Target, bacterial holo-[acyl-carrier-protein] synthase: MILGLGTDLIEIERIERSYRRFGHSFLNRVYTPGEIAYCMAKKNYAESLAARFAAKEAGAKALGTGISRGVNWREFEVRRAPGQRPELHLHGRAAQIAARLGIRRLSLSLSHSRTTSIAVVVAED

Starting nanobody, numbered sequentially along the chain: QLQLVESGGGLVQAGGSMRLSCAASRNIKRDTMGWHRQAPGKQRELVAKIFIGFSEYADSVKGRFTISRDNTKNTVYLQMNSLKVEDTAVYYCAAEPGNNDRTYWGQGTQVTVSS

Folding the sequences together gives this model.
Amino acid sequence: MILGLGTDLIEIERIERSYRRFGHSFLNRVYTPGEIAYCMAKKNYAESLAARFAAKEAGAKALGTGISRGVNWREFEVRRAPGQRPELHLHGRAAQIAARLGIRRLSLSLSHSRTTSIAVVVAED
Amino acid sequence: QLQLVESGGGLVQAGGSMRLSCAASRNIKRDTMGWHRQAPGKQRELVAKIFIGFSEYADSVKGRFTISRDNTKNTVYLQMNSLKVEDTAVYYCAAEPGNNDRTYWGQGTQVTVSS
Repeated sequence: MILGLGTDLIEIERIERSYRRFGHSFLNRVYTPGEIAYCMAKKNYAESLAARFAAKEAGAKALGTGISRGVNWREFEVRRAPGQRPELHLHGRAAQIAARLGIRRLSLSLSHSRTTSIAVVVAED
Repeated sequence: QLQLVESGGGLVQAGGSMRLSCAASRNIKRDTMGWHRQAPGKQRELVAKIFIGFSEYADSVKGRFTISRDNTKNTVYLQMNSLKVEDTAVYYCAAEPGNNDRTYWGQGTQVTVSS
């Protein structure tokens, strides 16, 4: 049974500009160390960062919380093994909320255009 | 659907301080929030903007003005210090949701700096 669904879009340039202006201060606020290491190793790092920003928002929407008091950006973590689909992992308050809602599986899909990244998250029991 | 309501404007002496507030009708955490101003006979200009917790300022106000956000109240502030007569304008709150969506504006609040 689908318990939640979330989607989000973000302009790649908005994320890239934030990194150019604020560097690792920005990255550490929004991303986990693993996400930073993965994204910054890629030529198109801004696209990967934007996709993960959208994934965090989509995940928060699927939980019904949004990014709000007690639920932070870094509590939604995108992991991707080589050759595998991206996965969304929850930590902290977000994980506690998901458990209370009976969510047992999160499915994540990412895509982009030249200018925009999109994420979709489905929460299932 | 987004409504923005400014408050805190008024009359202040040069060298003084004033804080403007902008209350939003929904969560604005992912929006780029900003303050613009329009002096008589001039074009509206960007004063400050904030995305997440990171802010930028027009050169004319840098070091004197501070934009901030209270996540618990869906409110953005502009702290204005060392005010000059040249800061006299109508100040507008703006929200930019992104994805080429339109900018949402408040109705403005007058700030008058007397010498």

All structures and outcomes are computed rather than measured, with each effect derived by comparing predicted interfaces.

## Mutant 1: D31T

For D31T, the predicted direction of binding is downward. Binder Asp31, in CDR1, only grazes target Arg14, yet the threonine mutant cannot be placed reliably on the target. So marginal a contact does not explain the loss. The starting design remains the baseline.

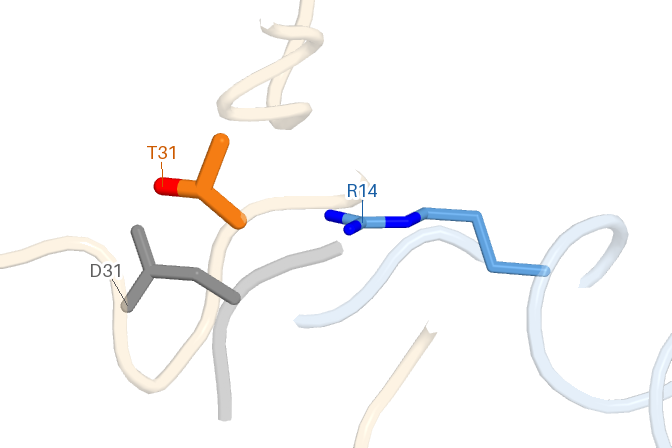
The D31T site, with the old side chain in gray, the new one in orange and target Arg14 in blue. In every panel, a dashed line is a polar contact in that particular model; the text counts only contacts that most of the models share.

## Mutant 2: F51V

If the binder acquires F51V, the complex is expected to be much less stable. Binder Phe51, in CDR2, rests against target Arg14, Ile15 and Phe53, whereas the valine mutant has no dependable binding mode. A short, branched side chain probably cannot span this helical surface as the ring does. Phe51 is retained.

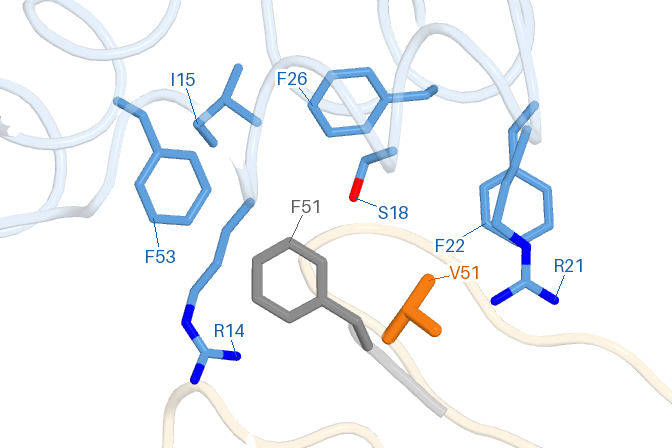
F51V among target Arg14, Ile15, Ser18, Phe26 and Phe53.

## Mutant 3: D101G

D101G seems to enhance predicted affinity greatly. Binder Asp101, in CDR3, has no persistent target contact, while glycine lightly touches target Glu11. Binder Gly98 gains a main-chain hydrogen bond with the Glu11 backbone, although binder Asn99 loses its bond to the target Leu9 backbone. Binder Phe51 exchanges target Ile15 for Phe26. A flexible residue without bulk or negative charge may let the loop settle beside this acidic strand. The mutant becomes the baseline.

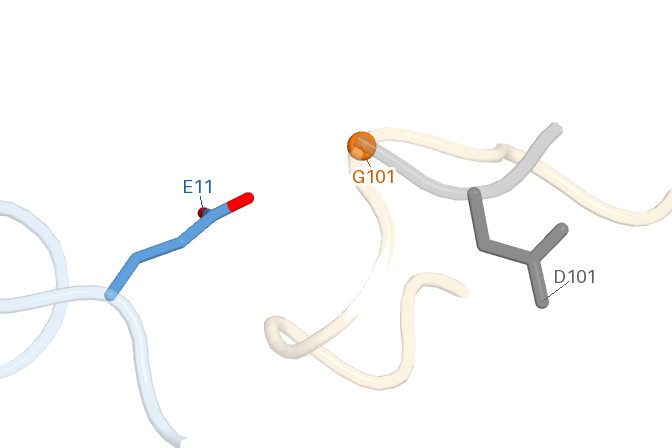
D101G beside target Glu11.

## Mutant 4: G98F

Applied to the baseline, G98F strongly disfavors modelled binding. Binder Gly98 pairs its backbone with that of target Glu11, and with phenylalanine no credible complex emerges. Such close approach of the main chains probably leaves little room for a side chain, or requires a conformation that glycine adopts most easily. Gly98 stays.

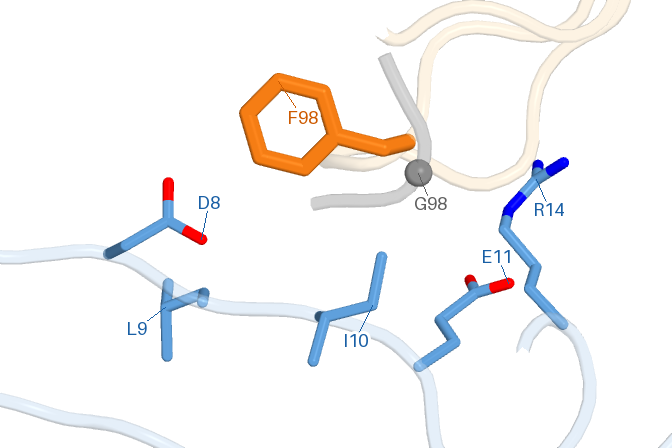
G98F with target Asp8, Leu9, Ile10, Glu11 and Arg14.

## Mutant 5: T32A and G53E

The T32A/G53E mutant is predicted to bind more tightly than the baseline. In CDR1, alanine reduces the hydrogen bond between binder Thr32 and target Arg14 to a faint contact. In CDR2, where Gly53 has no lasting partner, binder Glu53 lies against target Arg29 and forms a salt bridge with it. Binder Thr72 also loses contact with target Arg69. The new charge pair may outweigh these losses, but neither substitution is tested alone. Both are carried forward.

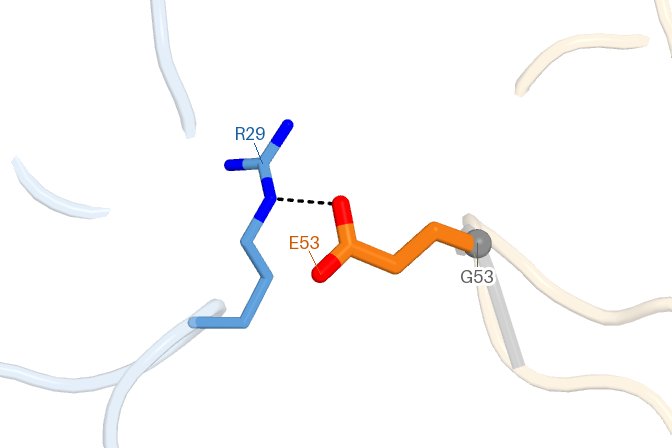
G53E beside target Arg29.

## Mutant 6: F54L

The computed effect of F54L on binding is strongly negative. Leucine at this CDR2 position meets the same target residues as phenylalanine, namely Phe22, Ser25, Phe26 and Arg29, but the binder shifts. Binder Phe51 loses target Arg14 and Phe53, while binder Arg30 gains contacts with target Arg14 and a salt bridge with Glu57. The cost may therefore lie in the disturbed packing around Phe51. The baseline is unchanged.

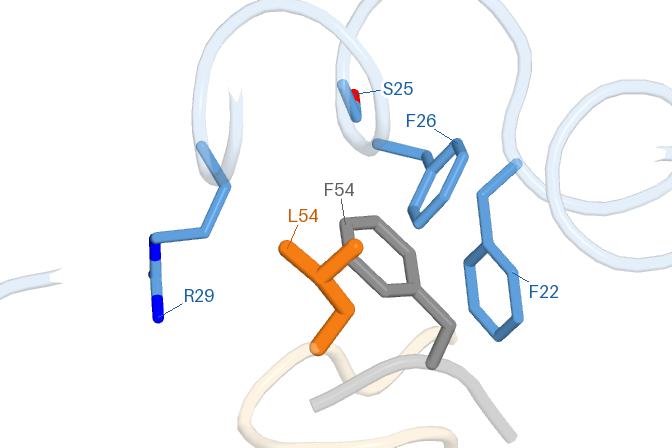
F54L with target Phe22, Ser25, Phe26 and Arg29.

## Mutant 7: A32D and G98K

With A32D and G98K, predicted binding moves sharply downward. In the baseline, binder Ala32 brushes target Arg14 and binder Gly98 bonds to the target Glu11 backbone; the mutant has no trustworthy placement. Losing the glycine is a plausible cause, given G98F, but the aspartate may also contribute. Neither substitution is kept.

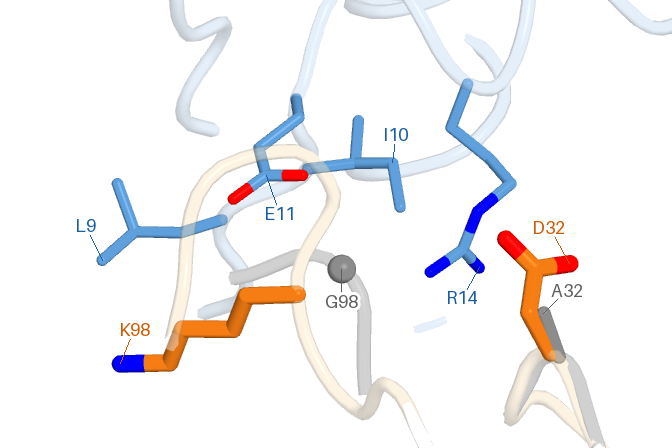
G98K and A32D superimposed on the baseline pose, with target Leu9, Ile10, Glu11 and Arg14.

## Mutant 8: K29V and F54L

Assuming the binder acquires K29V and F54L, the complex is expected to be more stable. Binder Lys29, in CDR1, contacts target Ile67 and hydrogen-bonds to its backbone. Valine gives up that bond but nestles against both Ile67 and target Trp73. Binder Leu54 keeps the partners of Phe54. Binder Arg30 gains target Phe53 and Trp73, binder Ile52 gains target Phe26, and binder Glu53 releases target Arg29.

Because F54L alone fares much worse on the same baseline, K29V accounts for the reversal, perhaps by fitting a compact nonpolar group against a hydrophobic patch. Both substitutions enter the baseline.

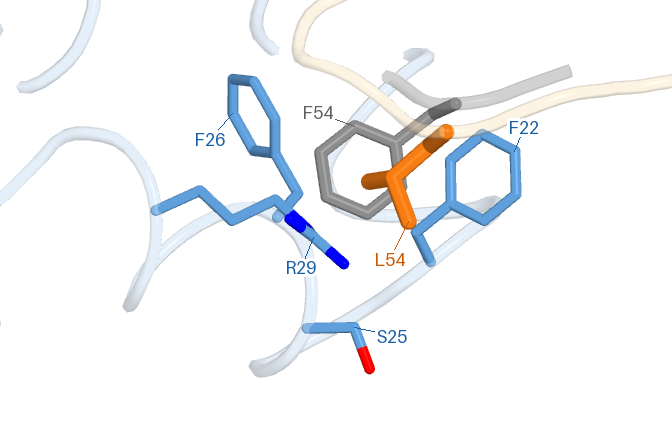
F54L in the double mutant, with target Phe22, Ser25, Phe26 and Arg29.

## Mutant 9: A32T and N99Y

Together, A32T and N99Y seem to diminish predicted affinity greatly. Binder Thr32 restores the hydrogen bond to target Arg14, and Tyr99 in CDR3 leans on target Leu9 as asparagine does. Binder Glu53 regains its salt bridge, but binder Val29 and Arg30 lose target Trp73, and binder Ile52 loses target Phe26. The lost aromatic contacts may outweigh the polar gains, although neither substitution can be singled out. Both are dropped.

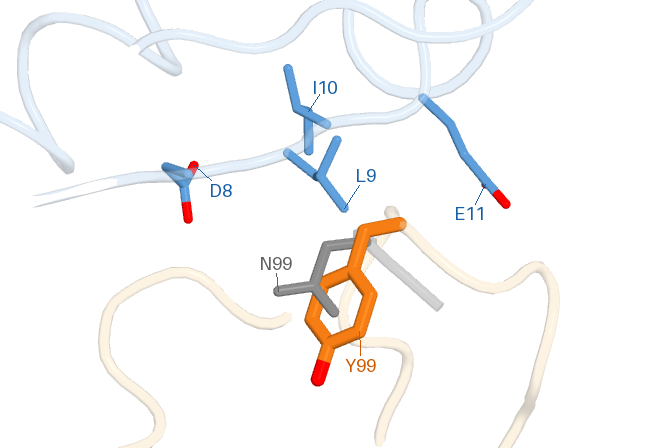
N99Y with target Asp8, Leu9, Ile10 and Glu11.

## Mutant 10: V29I and A32W

Introduced into the baseline, V29I and A32W strongly disfavor computed binding. Binder Ile29 only skims target Glu57 and Ile67, lacking valine's close fit against Ile67 and Trp73. Binder Trp32 reaches target Arg21 and Phe22, whereas alanine sits near Arg14. Binder Phe51 loses target Arg14 and Phe53, and binder Arg30 loses target Trp73. The combined bulk in CDR1 may displace these neighbors. Neither substitution is adopted.

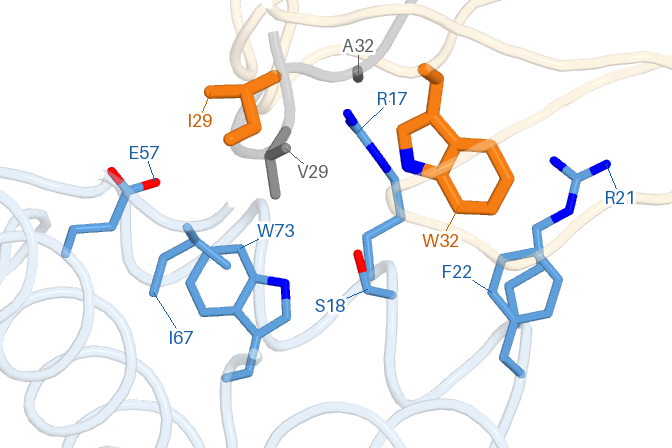
A32W and V29I with target Arg21, Phe22, Glu57, Ile67 and Trp73.

## Mutant 11: S55F

The S55F mutant is predicted to bind far less tightly than the baseline. Binder Ser55, in CDR2, lies just within reach of target Phe22, but phenylalanine finds no consistent partner. Nearby, binder Ile52, Leu54 and Glu56 lose their packing against target Phe26, Arg29 and Arg21, respectively. Despite polar contacts gained elsewhere, the ring appears to unsettle CDR2. Ser55 is retained.

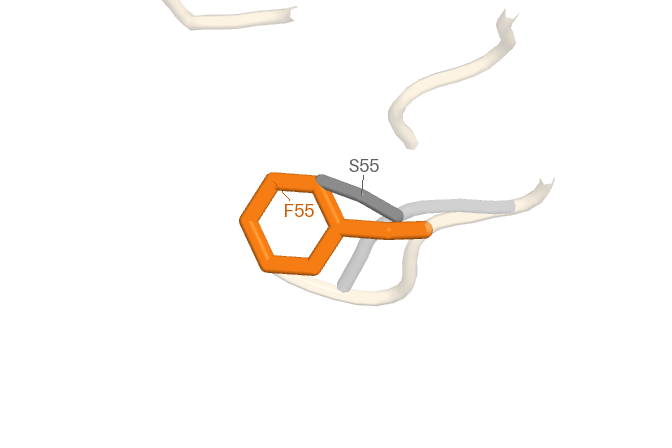
S55F, with the baseline binder superimposed on the mutant's pose.

## Mutant 12: R30Y

The modelled effect of R30Y on binding is strongly negative. Binder Arg30, in CDR1, forms a salt bridge with target Asp8, hydrogen-bonds to the Leu9 backbone and lies against target Phe53, Glu57 and Trp73. Tyrosine yields no reliable complex. Arginine's reach and charge probably suit this partly acidic site, despite the nearby positive charge of target Lys61. Arg30 stays.

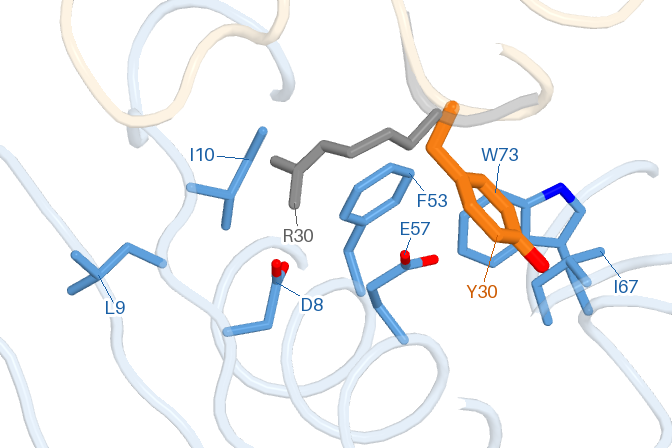
R30Y superimposed on the baseline pose, with target Asp8, Leu9, Phe53, Glu57 and Trp73.

## Mutant 13: G101Y

For G101Y, the computed direction of binding is downward. Binder Gly101 now hydrogen-bonds to target Glu11 through its backbone. Tyrosine preserves that bond, rests against Glu11 and adds hydrogen bonds to the side chain and backbone of target Thr115. These added contacts do not explain the decline, which might reflect reduced freedom in CDR3. The baseline keeps Gly101.

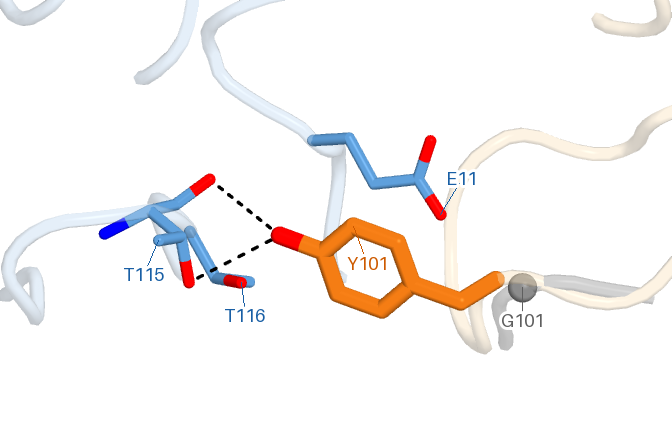
G101Y with target Glu11, Thr115 and Thr116.

## Mutant 14: I52R

If the binder takes on I52R, the complex is predicted to be less stable. Binder Ile52, in CDR2, occupies a largely hydrophobic patch of target Phe26, Arg29, Val30 and Trp73. The mutant docks differently, with Arg52 forming salt bridges to target Asp8 and Glu57, bonding to the Leu9 backbone and contacting target Phe53. This is the site that binder Arg30 holds in the baseline, so the new bonds probably come at the expense of a better arrangement. Ile52 is retained.

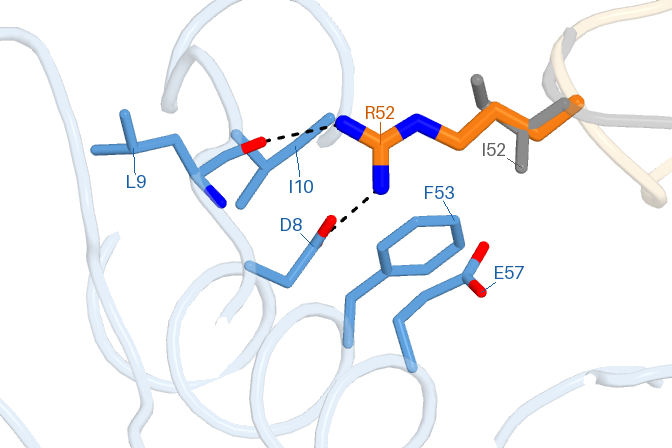
I52R with target Asp8, Leu9, Ile10, Phe53 and Glu57, the baseline binder superimposed on the mutant's pose.

## Mutant 15: A32D and G101H

A32D with G101H appears to diminish modelled affinity greatly. Binder Asp32 replaces alanine's light touch on target Arg14 with a salt bridge to target Arg21. Binder His101 keeps the backbone bond to target Glu11 and adds packing and a side-chain hydrogen bond there. Binder Lys49, however, approaches the like-charged Arg21. The mostly favorable-looking contacts do not account for so large a loss, and the substitutions' effects cannot be separated. Neither is kept.

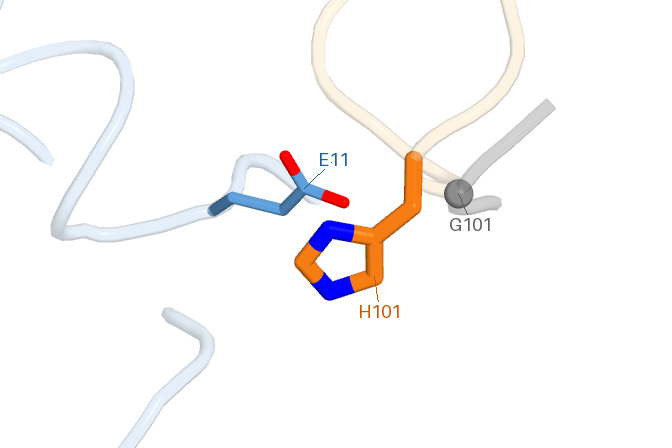
G101H beside target Glu11.

## Mutant 16: A32Q

Applied to the baseline, A32Q favors predicted binding. Binder Ala32 scarcely reaches target Arg14, whereas glutamine lies against it, with no evident change elsewhere. A longer, neutral and flexible side chain plausibly fills the gap without displacing its neighbors. Gln32 joins the baseline.

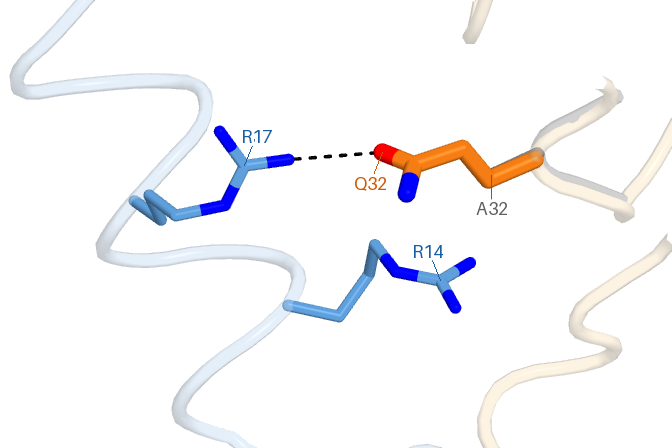
A32Q with target Arg14 and Arg17.

## Mutant 17: R30N

The R30N mutant is expected to bind much less tightly than the baseline. Binder Asn30 hydrogen-bonds to target Asp8, contacts Ile10 and bonds to Arg14 through its own backbone. It lacks arginine's salt bridge, its bond to target Leu9 and its packing against target Phe53, Glu57 and Trp73, and CDR2 contacts also rearrange. Taken with R30Y, this suggests that a neutral hydrogen-bonding group cannot replace the long cation. Arg30 is retained.

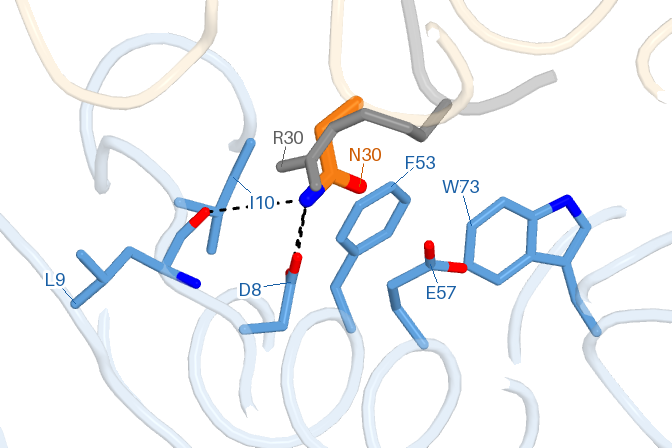
R30N with target Asp8, Leu9, Ile10, Phe53, Glu57 and Trp73.

## Mutant 18: G98Y and G101L

The predicted effect of G98Y and G101L on binding is strongly negative. Both CDR3 glycines hold target Glu11 through their backbones, and the double mutant finds no convincing orientation. Their separate contributions are unresolved, but the result agrees with the single substitutions at each position and suggests that this loop tolerates bulk poorly. Both glycines stay.

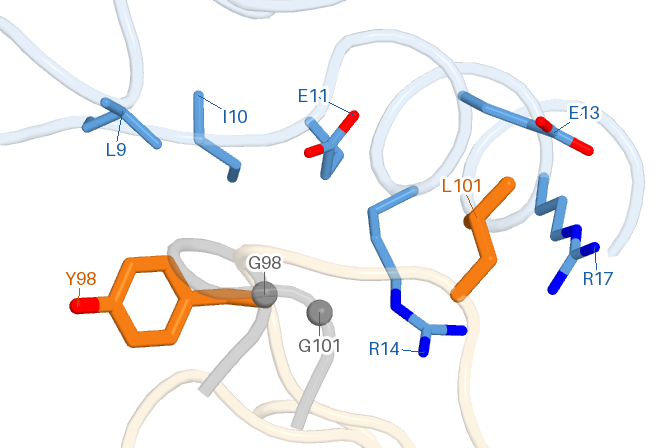
G98Y and G101L with target Leu9, Ile10, Glu11, Glu13, Arg14 and Arg17.

## Mutant 19: F51E

With F51E, computed binding moves steeply downward. Binder Phe51 now sits among target Arg14, Ile15, Ser18, Phe26 and Phe53, and the glutamate mutant cannot be positioned with confidence. Like valine, glutamate lacks the broad aromatic surface, and it would probably also bury a charge in mostly nonpolar surroundings. The substitution is not adopted.

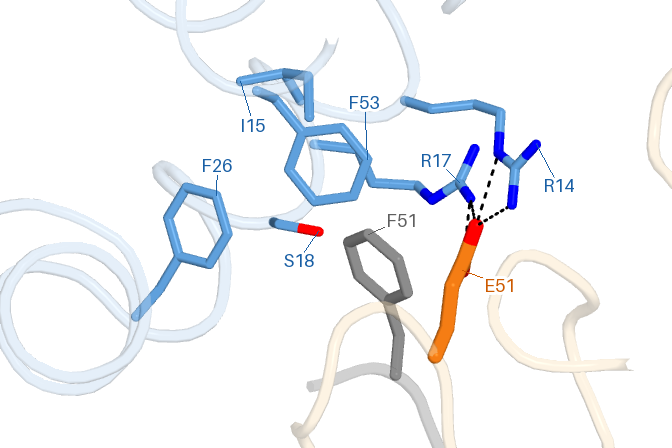
F51E among target Arg14, Ile15, Arg17, Ser18, Phe26 and Phe53.

## Final design and target preferences

The best design overall carries K29V, T32Q, G53E, F54L and D101G. Its interface is modelled with confidence, and its predicted binding is far better than that of the starting nanobody.

Final sequence: QLQLVESGGGLVQAGGSMRLSCAASRNIVRDQMGWHRQAPGKQRELVAKIFIELSEYADSVKGRFTISRDNTKNTVYLQMNSLKVEDTAVYYCAAEPGNNGRTYWGQGTQVTVSS

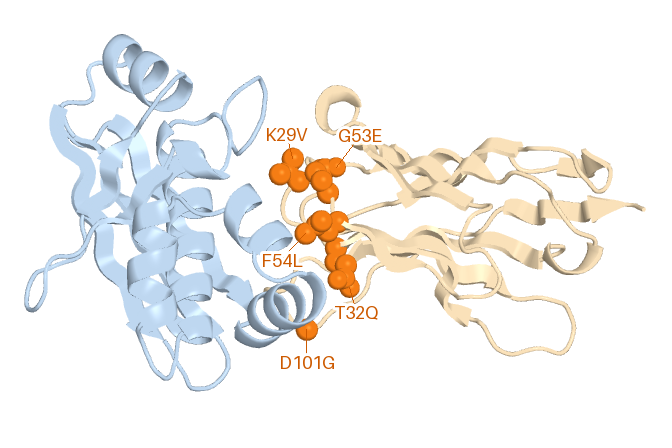
The whole final complex, with the target in pale blue, the binder in pale orange and side chains that differ from the start as orange spheres.

The predictions favor a binder anchored by Arg30 and Phe51. Position 30 calls for a long, positive side chain that reaches target Asp8 and the Leu9 backbone, and position 51 for an aromatic ring among target Arg14, Ile15, Phe26 and Phe53. Nonpolar residues extend this core: binder Val29 meets target Ile67 and Trp73, binder Ile52 meets target Phe26, Val30 and Trp73, and binder Leu54 meets target Phe22 and Phe26. Leu54 is supported only in combination with Val29.

In CDR3, the predictions favor glycine at positions 98 and 101, where the main chain engages target Glu11. At binder position 32, neutral glutamine is preferred to alanine beside target Arg14. Binder Glu56 pairs with target Arg17 and Arg21, and binder Glu96 with target Arg14, although neither position is varied. Binder Asp31 and Ser55 fare better than their tested replacements despite making little contact.

The predictions argue against bulk at binder positions 55, 98 and 101, charge at 51 or 52, and loss of the arginine at 30. They also caution against adding hydrogen bonds or salt bridges at the expense of the hydrophobic core or the CDR3 glycines.